# Side-chain replacements in a minibinder against L-2-amino-thiazoline-4-carboxylic acid hydrolase

The target is L-2-amino-thiazoline-4-carboxylic acid hydrolase from Bacillota, possibly represented here by a single domain. The binding site is a largely helical, nonpolar surface bordered by arginines.

Target sequence: MAYNELFALAFVAPYLASGKRIPPQTIQEMMRRSLYHIKWYFARTDLNTDRGKAENKKSIMKYVKWYTPEKERQYPTSFKVDLVGQPYEGACYYRITRCPVCAYAEKLGVSELMPLFCELDEVMIALQRGVLHRTQTIAGGGDCCDYFITGGKA

Starting binder: MFFGGMSKKEALKLLELMFKQMYKDLLKVVDKNFKDSKDKDDDDDKDWEDIIKNFVKEQDKIIKLAKKLL

Here is the predicted structure of the unmutated complex.
């Protein structure tokens, strides 16, 4: 549950270190290069395959199943994830309705970086040979982040 | 959002590798902007020279936090 937050802090680190003088676009490019530096990790998953899609769904289902009314009360800023709006049954799909990364960015005074950070999801999915079909993000002012993922192969 | 399914050891290794690349890129950014700062009166704002130190401090905080949470 903490991994996404830690990598978001890594994205924000050079921006904070510079007192926000390094432009956000440059920060994004630095992070993009860092993701390419570890591309071998992403390449372990092939989203063109049923196995790769199933592994992605298994990971997401841990978030979906983790939540109970009790945990919602105890962890009001954690990821909230559901399958509402999936294009078809069994789709490689999820929806985020609450994002702790956005909350951390606000607390740190760096919310302006969040749309650029969210764009990097496309890079991570592409490195797994997938295509991200996302129509909105919380960072962009949407009600949710809707992730629909297909293979990148024709 | 994605980084599910990795072990604690993998997460720390990936974070370290990413920070190494970010450090190299940061050195280039600072060098480029520091070279263009050819004045003698920019004392109050030695931020370009201190940016590397600040980044190492942020990096250390994040690694420490990762060891605690993971």
């Amino acid at each position: 549950m903490a991994y996404n937050e830690l990598f978001a802090l890594a994205f924000v680190a050079p921006y904070l270190a510079s007192g926000k003088r390094i432009p956000p676009q440059t920060i994004q490019e630095m992070m993009r290069r860092s993701l390419y530096h570890i591309k071998w990790y992403f390449a372990r998953t092939d989203l063109n395959t049923d196995r790769g899609k199933a592994e992605n769904k298994k990971s997401i289902m841990k978030y979906v199943k983790w939540y109970t009314p009790e945990k919602e009360r105890q962890y009001p800023t954690s990821f909230k994830v559901d399958l509402v709006g999936q294009p078809y049954e069994g789709a490689c799909y999820y929806r985020i309705t609450r994002c702790p990364v956005c909350a951390y960015a606000e607390k740190l005074g760096v919310s302006e970086l969040m749309p650029l950070f969210c764009e990097l999801d496309e890079v991570m999915i592409a490195l797994q040979r997938g295509v991200l079909h996302r129509t909105q993000t919380i960072a962009g002012g949407g009600d949710c982040c809707d992730y629909f993922i297909t293979g990148g192969k024709a | 959002m994605f980084f599910g399914g990795m072990s604690k050891k993998e997460a720390l290794k990936l974070l370290e590798l990413m920070f190494k690349q970010m450090y190299k890129d940061l050195l280039k950014v600072v060098d480029k902007n520091f070279k263009d700062s050819k004045d003698k009166d920019d004392d109050d704002d030695k931020d370009w020279e201190d940016i590397i130190k600040n980044f190492v401090k942020e990096q250390d905080k994040i690694i420490k936090l990762a060891k605690k949470l993971l």

The 70-residue binder lays an N-terminal loop and two helices against this site. All structures and binding outcomes are computed, and none is measured. Each candidate is compared with the template, the best design up to that point.

## 1. I51L

Should the binder carry I51L, its affinity for the target is predicted to fall. Ile51, in the binder's second helix, rests on target Ala17 and Ser18, whereas leucine keeps only Ser18. The two side chains are isomers, so the position of the branch probably matters against these small residues. The replacement is dropped.

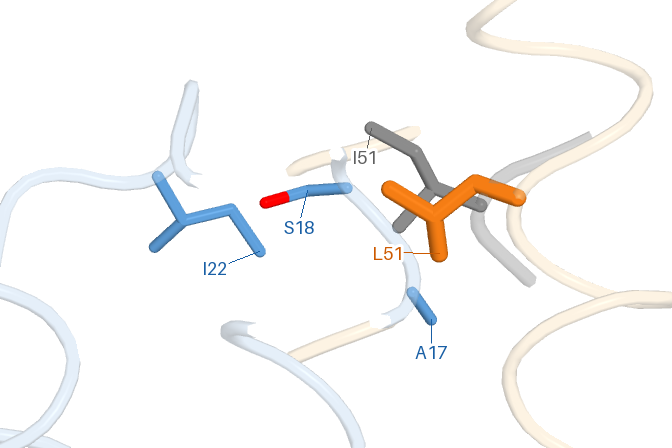
Binder I51L near target Ala17, Ser18 and Ile22, with the old side chain gray, the new one orange and target residues blue. Here and below, any dashes link polar atoms that lie close in one sampled model; the text counts only contacts that most of the models share.

## 2. F19A, D25Q and I62V

Together, F19A, D25Q and I62V reduce predicted affinity. In the binder's first helix, Ala19 loses the phenylalanine's contact with target Ala10. Gln25 still lies against target Met30 and Arg33 but, being neutral, cannot keep the aspartate's salt bridge to Arg33. Binder Val62 retains contact with target Leu9. Either loss could contribute, and the template stands.

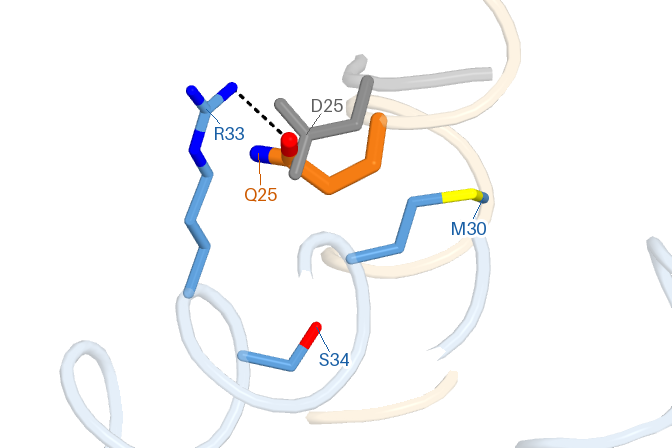
Binder D25Q beside target Met30, Arg33 and Ser34.

## 3. L17Y, D45Y and I51L

With the template as the baseline, L17Y, D45Y and I51L lower predicted affinity sharply. In the template, binder Leu17 touches target Ile38, while binder Asp45 has no consistent partner. The candidate cannot be placed reliably, so its contacts are unknown. I51L alone costs less, suggesting that one or both bulky tyrosines add to the penalty. None is kept.

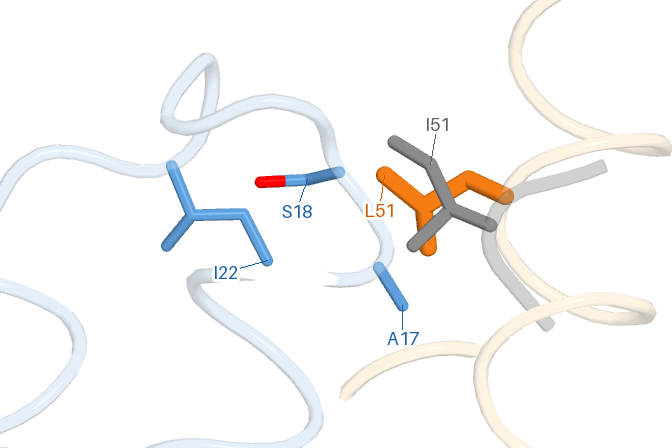
Binder I51L with target Ala17, Ser18 and Ile22.

## 4. I51V

The binder is changed by I51V, and the predicted result is stronger binding. Valine preserves the contacts with target Ala17 and Ser18, and binder Phe2 gains contacts with target Asp121 and Ile125. Unlike leucine, valine shares isoleucine's branch near the backbone, and its shorter length may let the helix seat more comfortably. This candidate becomes the template.

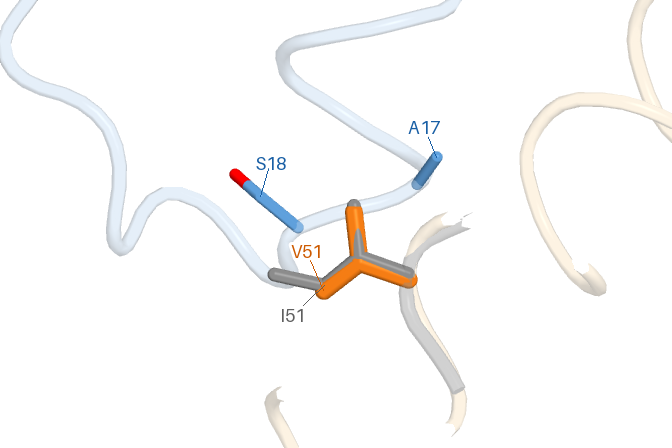
Binder I51V against target Ala17 and Ser18.

## 5. F2I, L15I and L26R

With F2I, L15I and L26R, the binder is expected to bind much less tightly. In the template, binder Phe2 meets target Asp121, Met124 and Ile125, binder Leu15 meets target Leu6 and Phe7, and binder Leu26 meets target Met30. The candidate's placement is too uncertain to interpret. Losing an aromatic ring or adding charge to a nonpolar patch could each be costly, and the set is discarded.

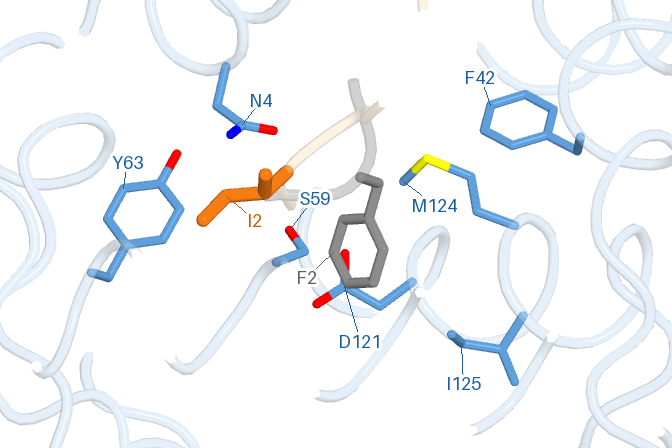
Binder F2I, overlaid on the template's pose, near target Asn4, Asp121, Met124 and Ile125.

## 6. W48E

W48E is predicted to be unfavorable for binding. Trp48, in the binder's second helix, covers target Arg21 and Ile22, while glutamate makes no lasting contact despite the nearby positive charge. This target loop appears to favor a broad ring over a potential salt bridge. Tryptophan stays.

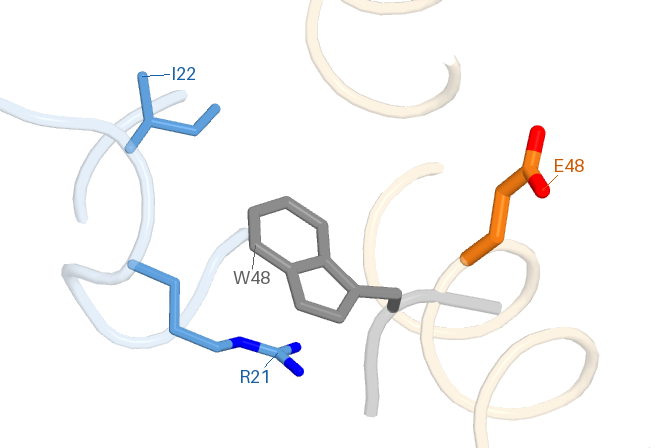
Binder W48E near target Arg21 and Ile22.

## 7. L14I, L26F and W48Y

Should the binder carry L14I, L26F and W48Y, its computed affinity falls. Binder Ile14 keeps the leucine's partners, target Phe7, Ile38, Trp40 and Tyr41. Binder position 26 trades target Met30 for Pro14 and Ile22. Binder Tyr48, like glutamate before it, loses target Arg21 and Ile22, a plausible but unisolated cause. The template is unchanged.

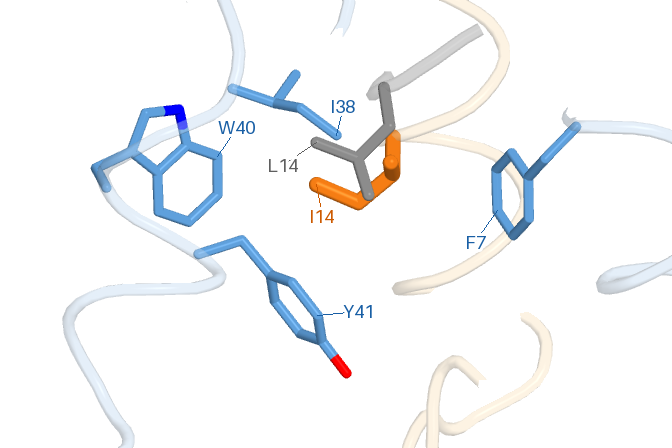
Binder L14I among target Phe7, Ile38, Trp40 and Tyr41.

## 8. M6L, D47N and L69Q

The combination of M6L, D47N and L69Q enhances predicted affinity. Near the binder's C-terminus, Leu69 only grazes target Met1 and Ala2. Gln69, whose amide can donate and accept hydrogen bonds, instead bonds to target Glu5, Thr77 and Ser78 and lies against Tyr75.

Binder Leu6 keeps target Phe7 and Tyr41 but loses Tyr3, and binder Asn47 touches target Arg21 without the former salt bridge. The binder's N-terminus also shifts, with Met1 reaching target Phe7, Met31 and Leu35. The glutamine's bonds are an attractive explanation, but no replacement is tested alone. All three enter the template.

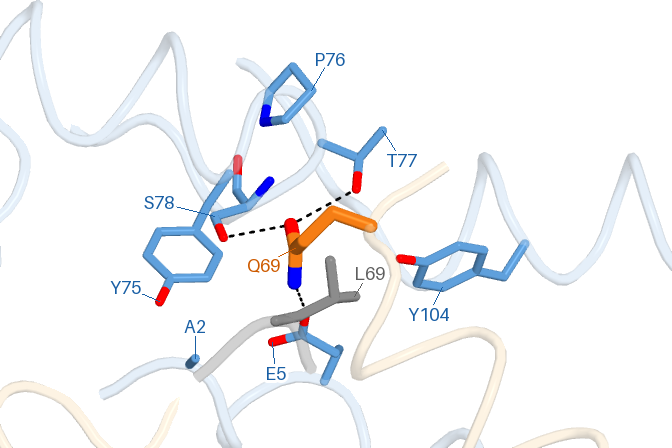
Binder L69Q near target Glu5, Tyr75, Thr77 and Ser78, with the old binder overlaid on the new pose.

## 9. Q59S

Relative to the template, Q59S keeps predicted affinity near baseline. Both side chains, in the binder's second helix, only brush target Ala13, so shortening this one probably sacrifices little. Gln59 is retained.

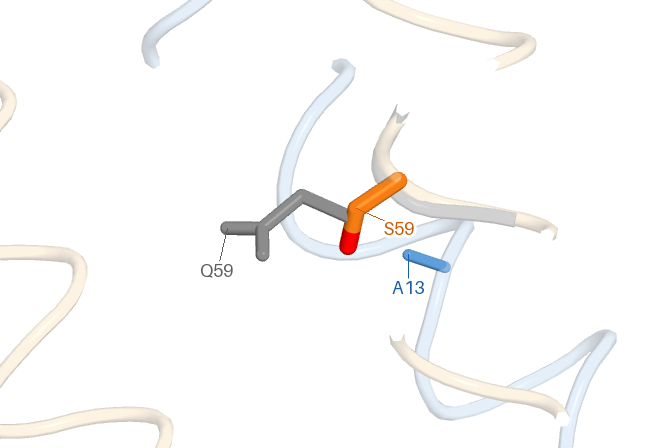
Binder Q59S near target Ala13.

## 10. F2L, D44E and I63L

The binder is changed by F2L, D44E and I63L, and severe impairment of binding is predicted. Binder Phe2 now occupies a pocket that includes target Ile60, Tyr63, Phe79, Val81, Tyr94 and Ile96, whereas leucine merely skims target Asn4. Binder Glu44 preserves the salt bridge to target Arg21, and binder position 63 loses only a marginal contact with target Leu6. The vacated aromatic pocket is the likeliest cause, though it is not isolated. The set is dropped.

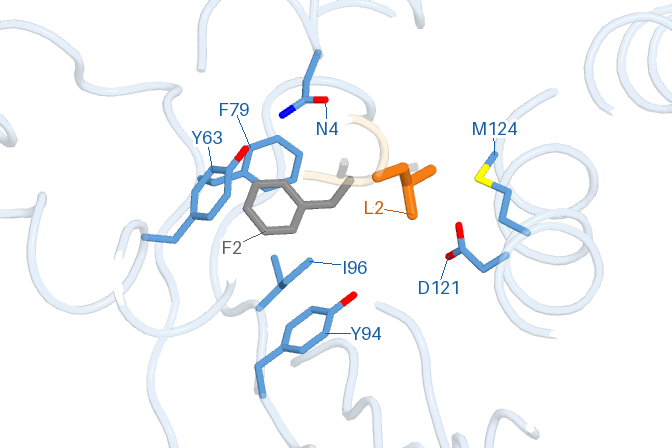
Binder F2L with target Asn4, Tyr63, Phe79, Tyr94 and Ile96.

## 11. M22F

With M22F, the binder is expected to bind less tightly. Met22, in the binder's first helix, fits against target Ala10, Phe11 and Pro14. Phenylalanine gives up Ala10 and reaches target Met30 and Ser34, while binder Glu10 loses its salt bridge to target Arg44. The rigid ring may disturb the helix's seating despite its added contacts. Methionine stays.

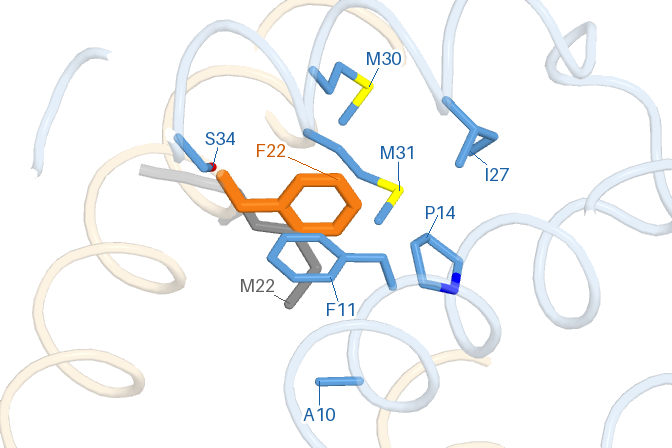
Binder M22F among target Ala10, Phe11, Pro14, Met30 and Ser34.

## 12. F19L

F19L is predicted to be roughly neutral for binding. Leucine only grazes target Ala10, on which binder Phe19 rests, suggesting that this ring contributes little. The template stands.

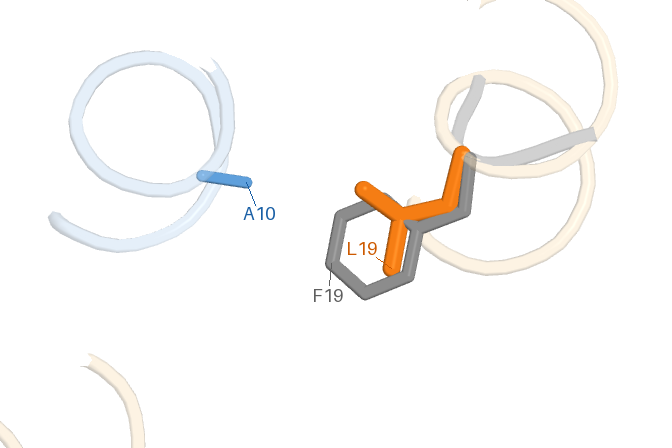
Binder F19L beside target Ala10.

## 13. G5H, L6I and F19L

Should the binder carry G5H, L6I and F19L, its affinity is predicted to hold about steady. In the binder's loop, His5 keeps the glycine's backbone bonding to target Ser59 and adds packing against target Lys62 and Tyr63. Binder Ile6 loosens from target Phe7 and Tyr41, and binder Leu19 from target Ala10. These changes may offset one another or simply matter little. None is adopted.

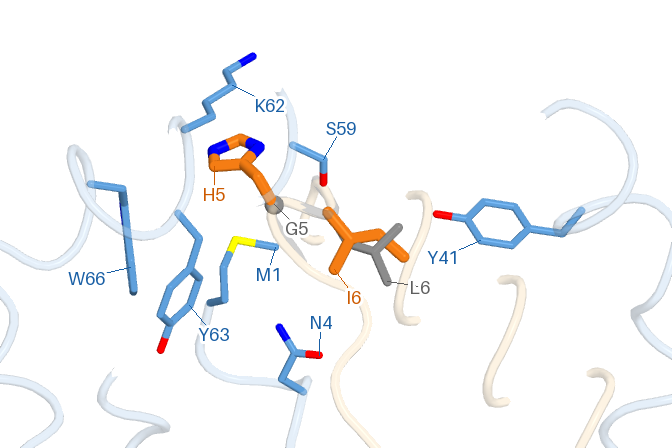
Binder G5H and L6I near target Tyr41, Ser59, Lys62 and Tyr63.

## 14. E10P

The E10P substitution is essentially neutral with respect to predicted affinity. Proline removes the salt bridge between binder Glu10 and target Arg44, so that pairing appears dispensable. Its place near the start of the binder's first helix may explain why proline is tolerated. Glu10 remains.

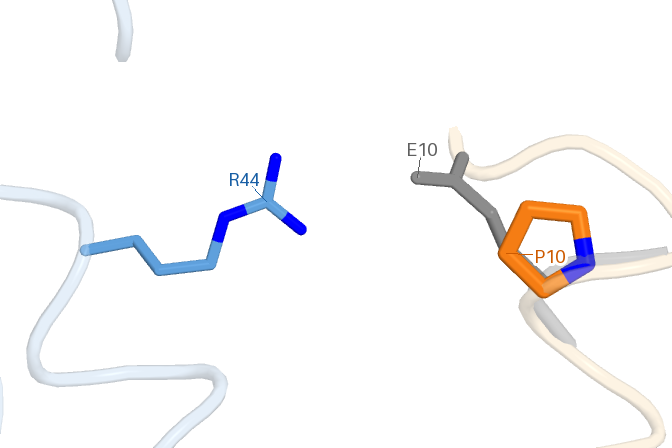
Binder E10P near target Arg44.

## 15. G5H

Against the template, G5H leaves predicted affinity about level. Binder His5 still bonds through its backbone to target Ser59, and it exchanges a hydrogen bond to target Lys62 for packing. The loop seems to have room for a side chain without benefiting from one. Glycine is kept.

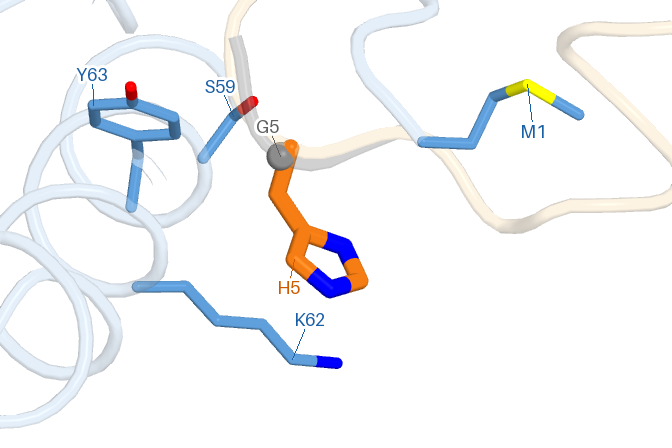
Binder G5H near target Ser59, Lys62 and Tyr63.

## 16. G5H, L6I and M22L

The binder is changed by G5H, L6I and M22L, with no net effect predicted for binding. The loop replacements behave as in candidate 13. Binder Leu22 keeps target Ala10, Phe11 and Pro14 and adds Met30, so an aliphatic side chain seems to suit this spot better than phenylalanine. The template is unchanged.

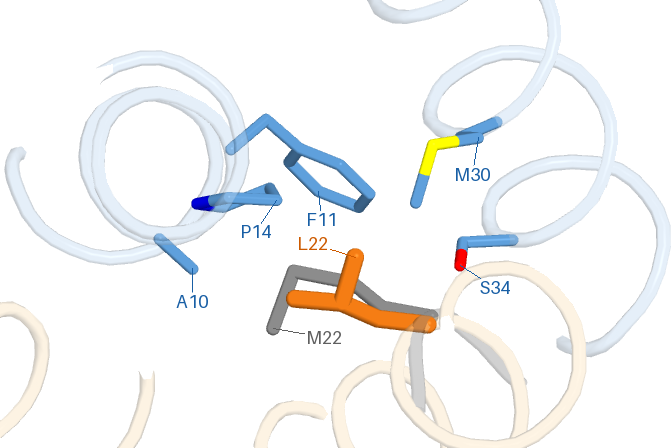
Binder M22L among target Ala10, Phe11, Pro14 and Met30.

## 17. L6I

With L6I, the binder is expected to bind about as tightly. Isoleucine makes only glancing contact with target Phe7 and Tyr41, so the closer fit of binder Leu6 appears nonessential. Leucine stays.

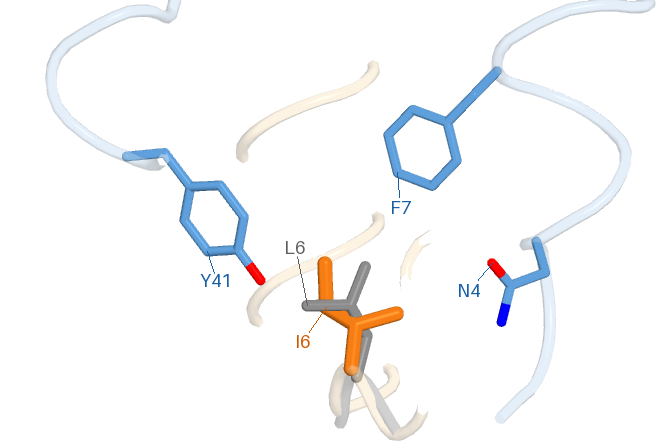
Binder L6I near target Asn4, Phe7 and Tyr41.

## 18. L15E

L15E is computed to be about neutral for binding. Binder Leu15 touches target Tyr3, Leu6 and Phe7, while glutamate keeps only Phe7. Binder Lys67 picks up Tyr3, but the contacts do not clearly explain why a charge is tolerated here. The replacement is not adopted.

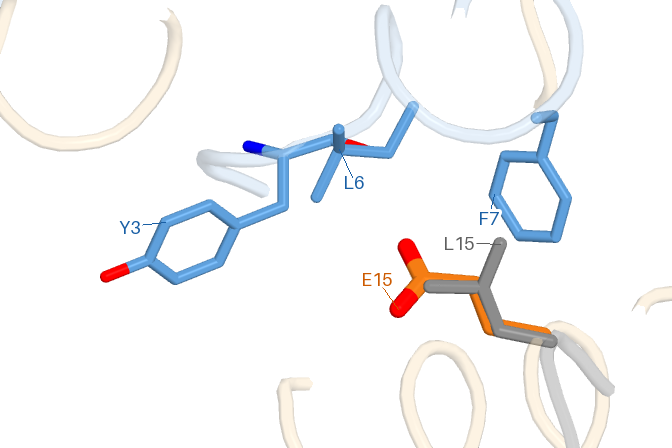
Binder L15E beside target Tyr3, Leu6 and Phe7.

## 19. L6F, K8Y and E58Y

Should the binder carry L6F, K8Y and E58Y, its affinity is predicted to fall. Binder Phe6 adds target Tyr3 to its partners, binder Tyr8 adds target Met1, and binder Tyr58 keeps target Ala13, Leu16 and Ala17. However, binder Met1 leaves target Phe7 and Leu35 for Phe11 and Phe117. The extra bulk may displace the binder's N-terminal loop, though no single replacement can be blamed. The set is discarded.

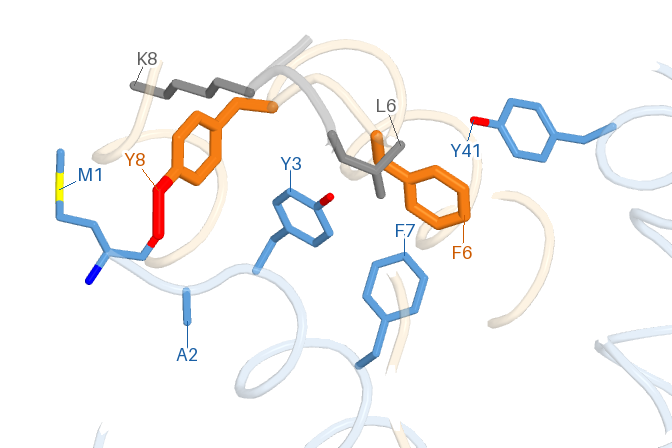
Binder L6F and K8Y near target Met1, Tyr3, Phe7 and Tyr41.

## The best design and what the target favors

Candidate 8 is the best overall, carrying M6L, D47N, I51V and L69Q. Its interface is modelled with confidence, and it is predicted to bind far better than the starting binder.

Final binder: MFFGGLSKKEALKLLELMFKQMYKDLLKVVDKNFKDSKDKDDDDDKNWEDVIKNFVKEQDKIIKLAKKQL

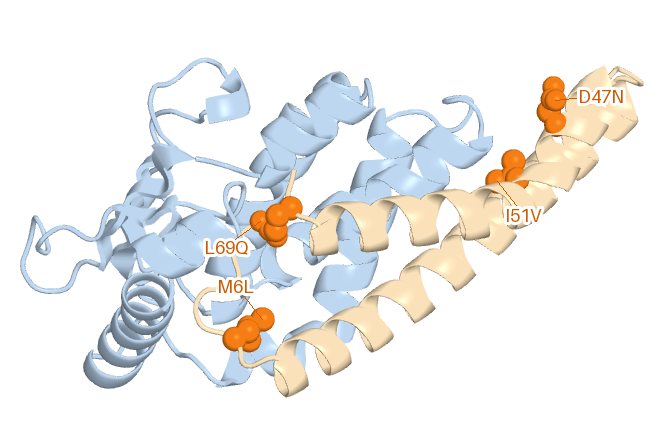
The final complex, with the target pale blue, the binder pale orange and side chains that differ from the start shown as orange spheres.

The predictions favor a binder with an aromatic Phe2 in the pocket around target Tyr63, Phe79 and Tyr94. Along the first helix, nonpolar Leu14 and Met18 cover target Phe7 and Ile38, position 22 suits methionine or leucine, and Asp25 pairs with target Arg33. The second helix favors a broad Trp48 over target Arg21 and Ile22, and a compact Val51 against target Ala17 and Ser18. Polar Gln69 reaches target Glu5, Thr77 and Ser78, although its benefit is seen only alongside Leu6 and Asn47.

Binder positions 5, 6, 10, 15, 19 and 59 tolerate the single replacements tried. The predictions argue against leucine at binder position 51, phenylalanine at 22 and glutamate at 48. With less certainty, they also argue against removing the ring at position 2 or adding several bulky aromatics at once.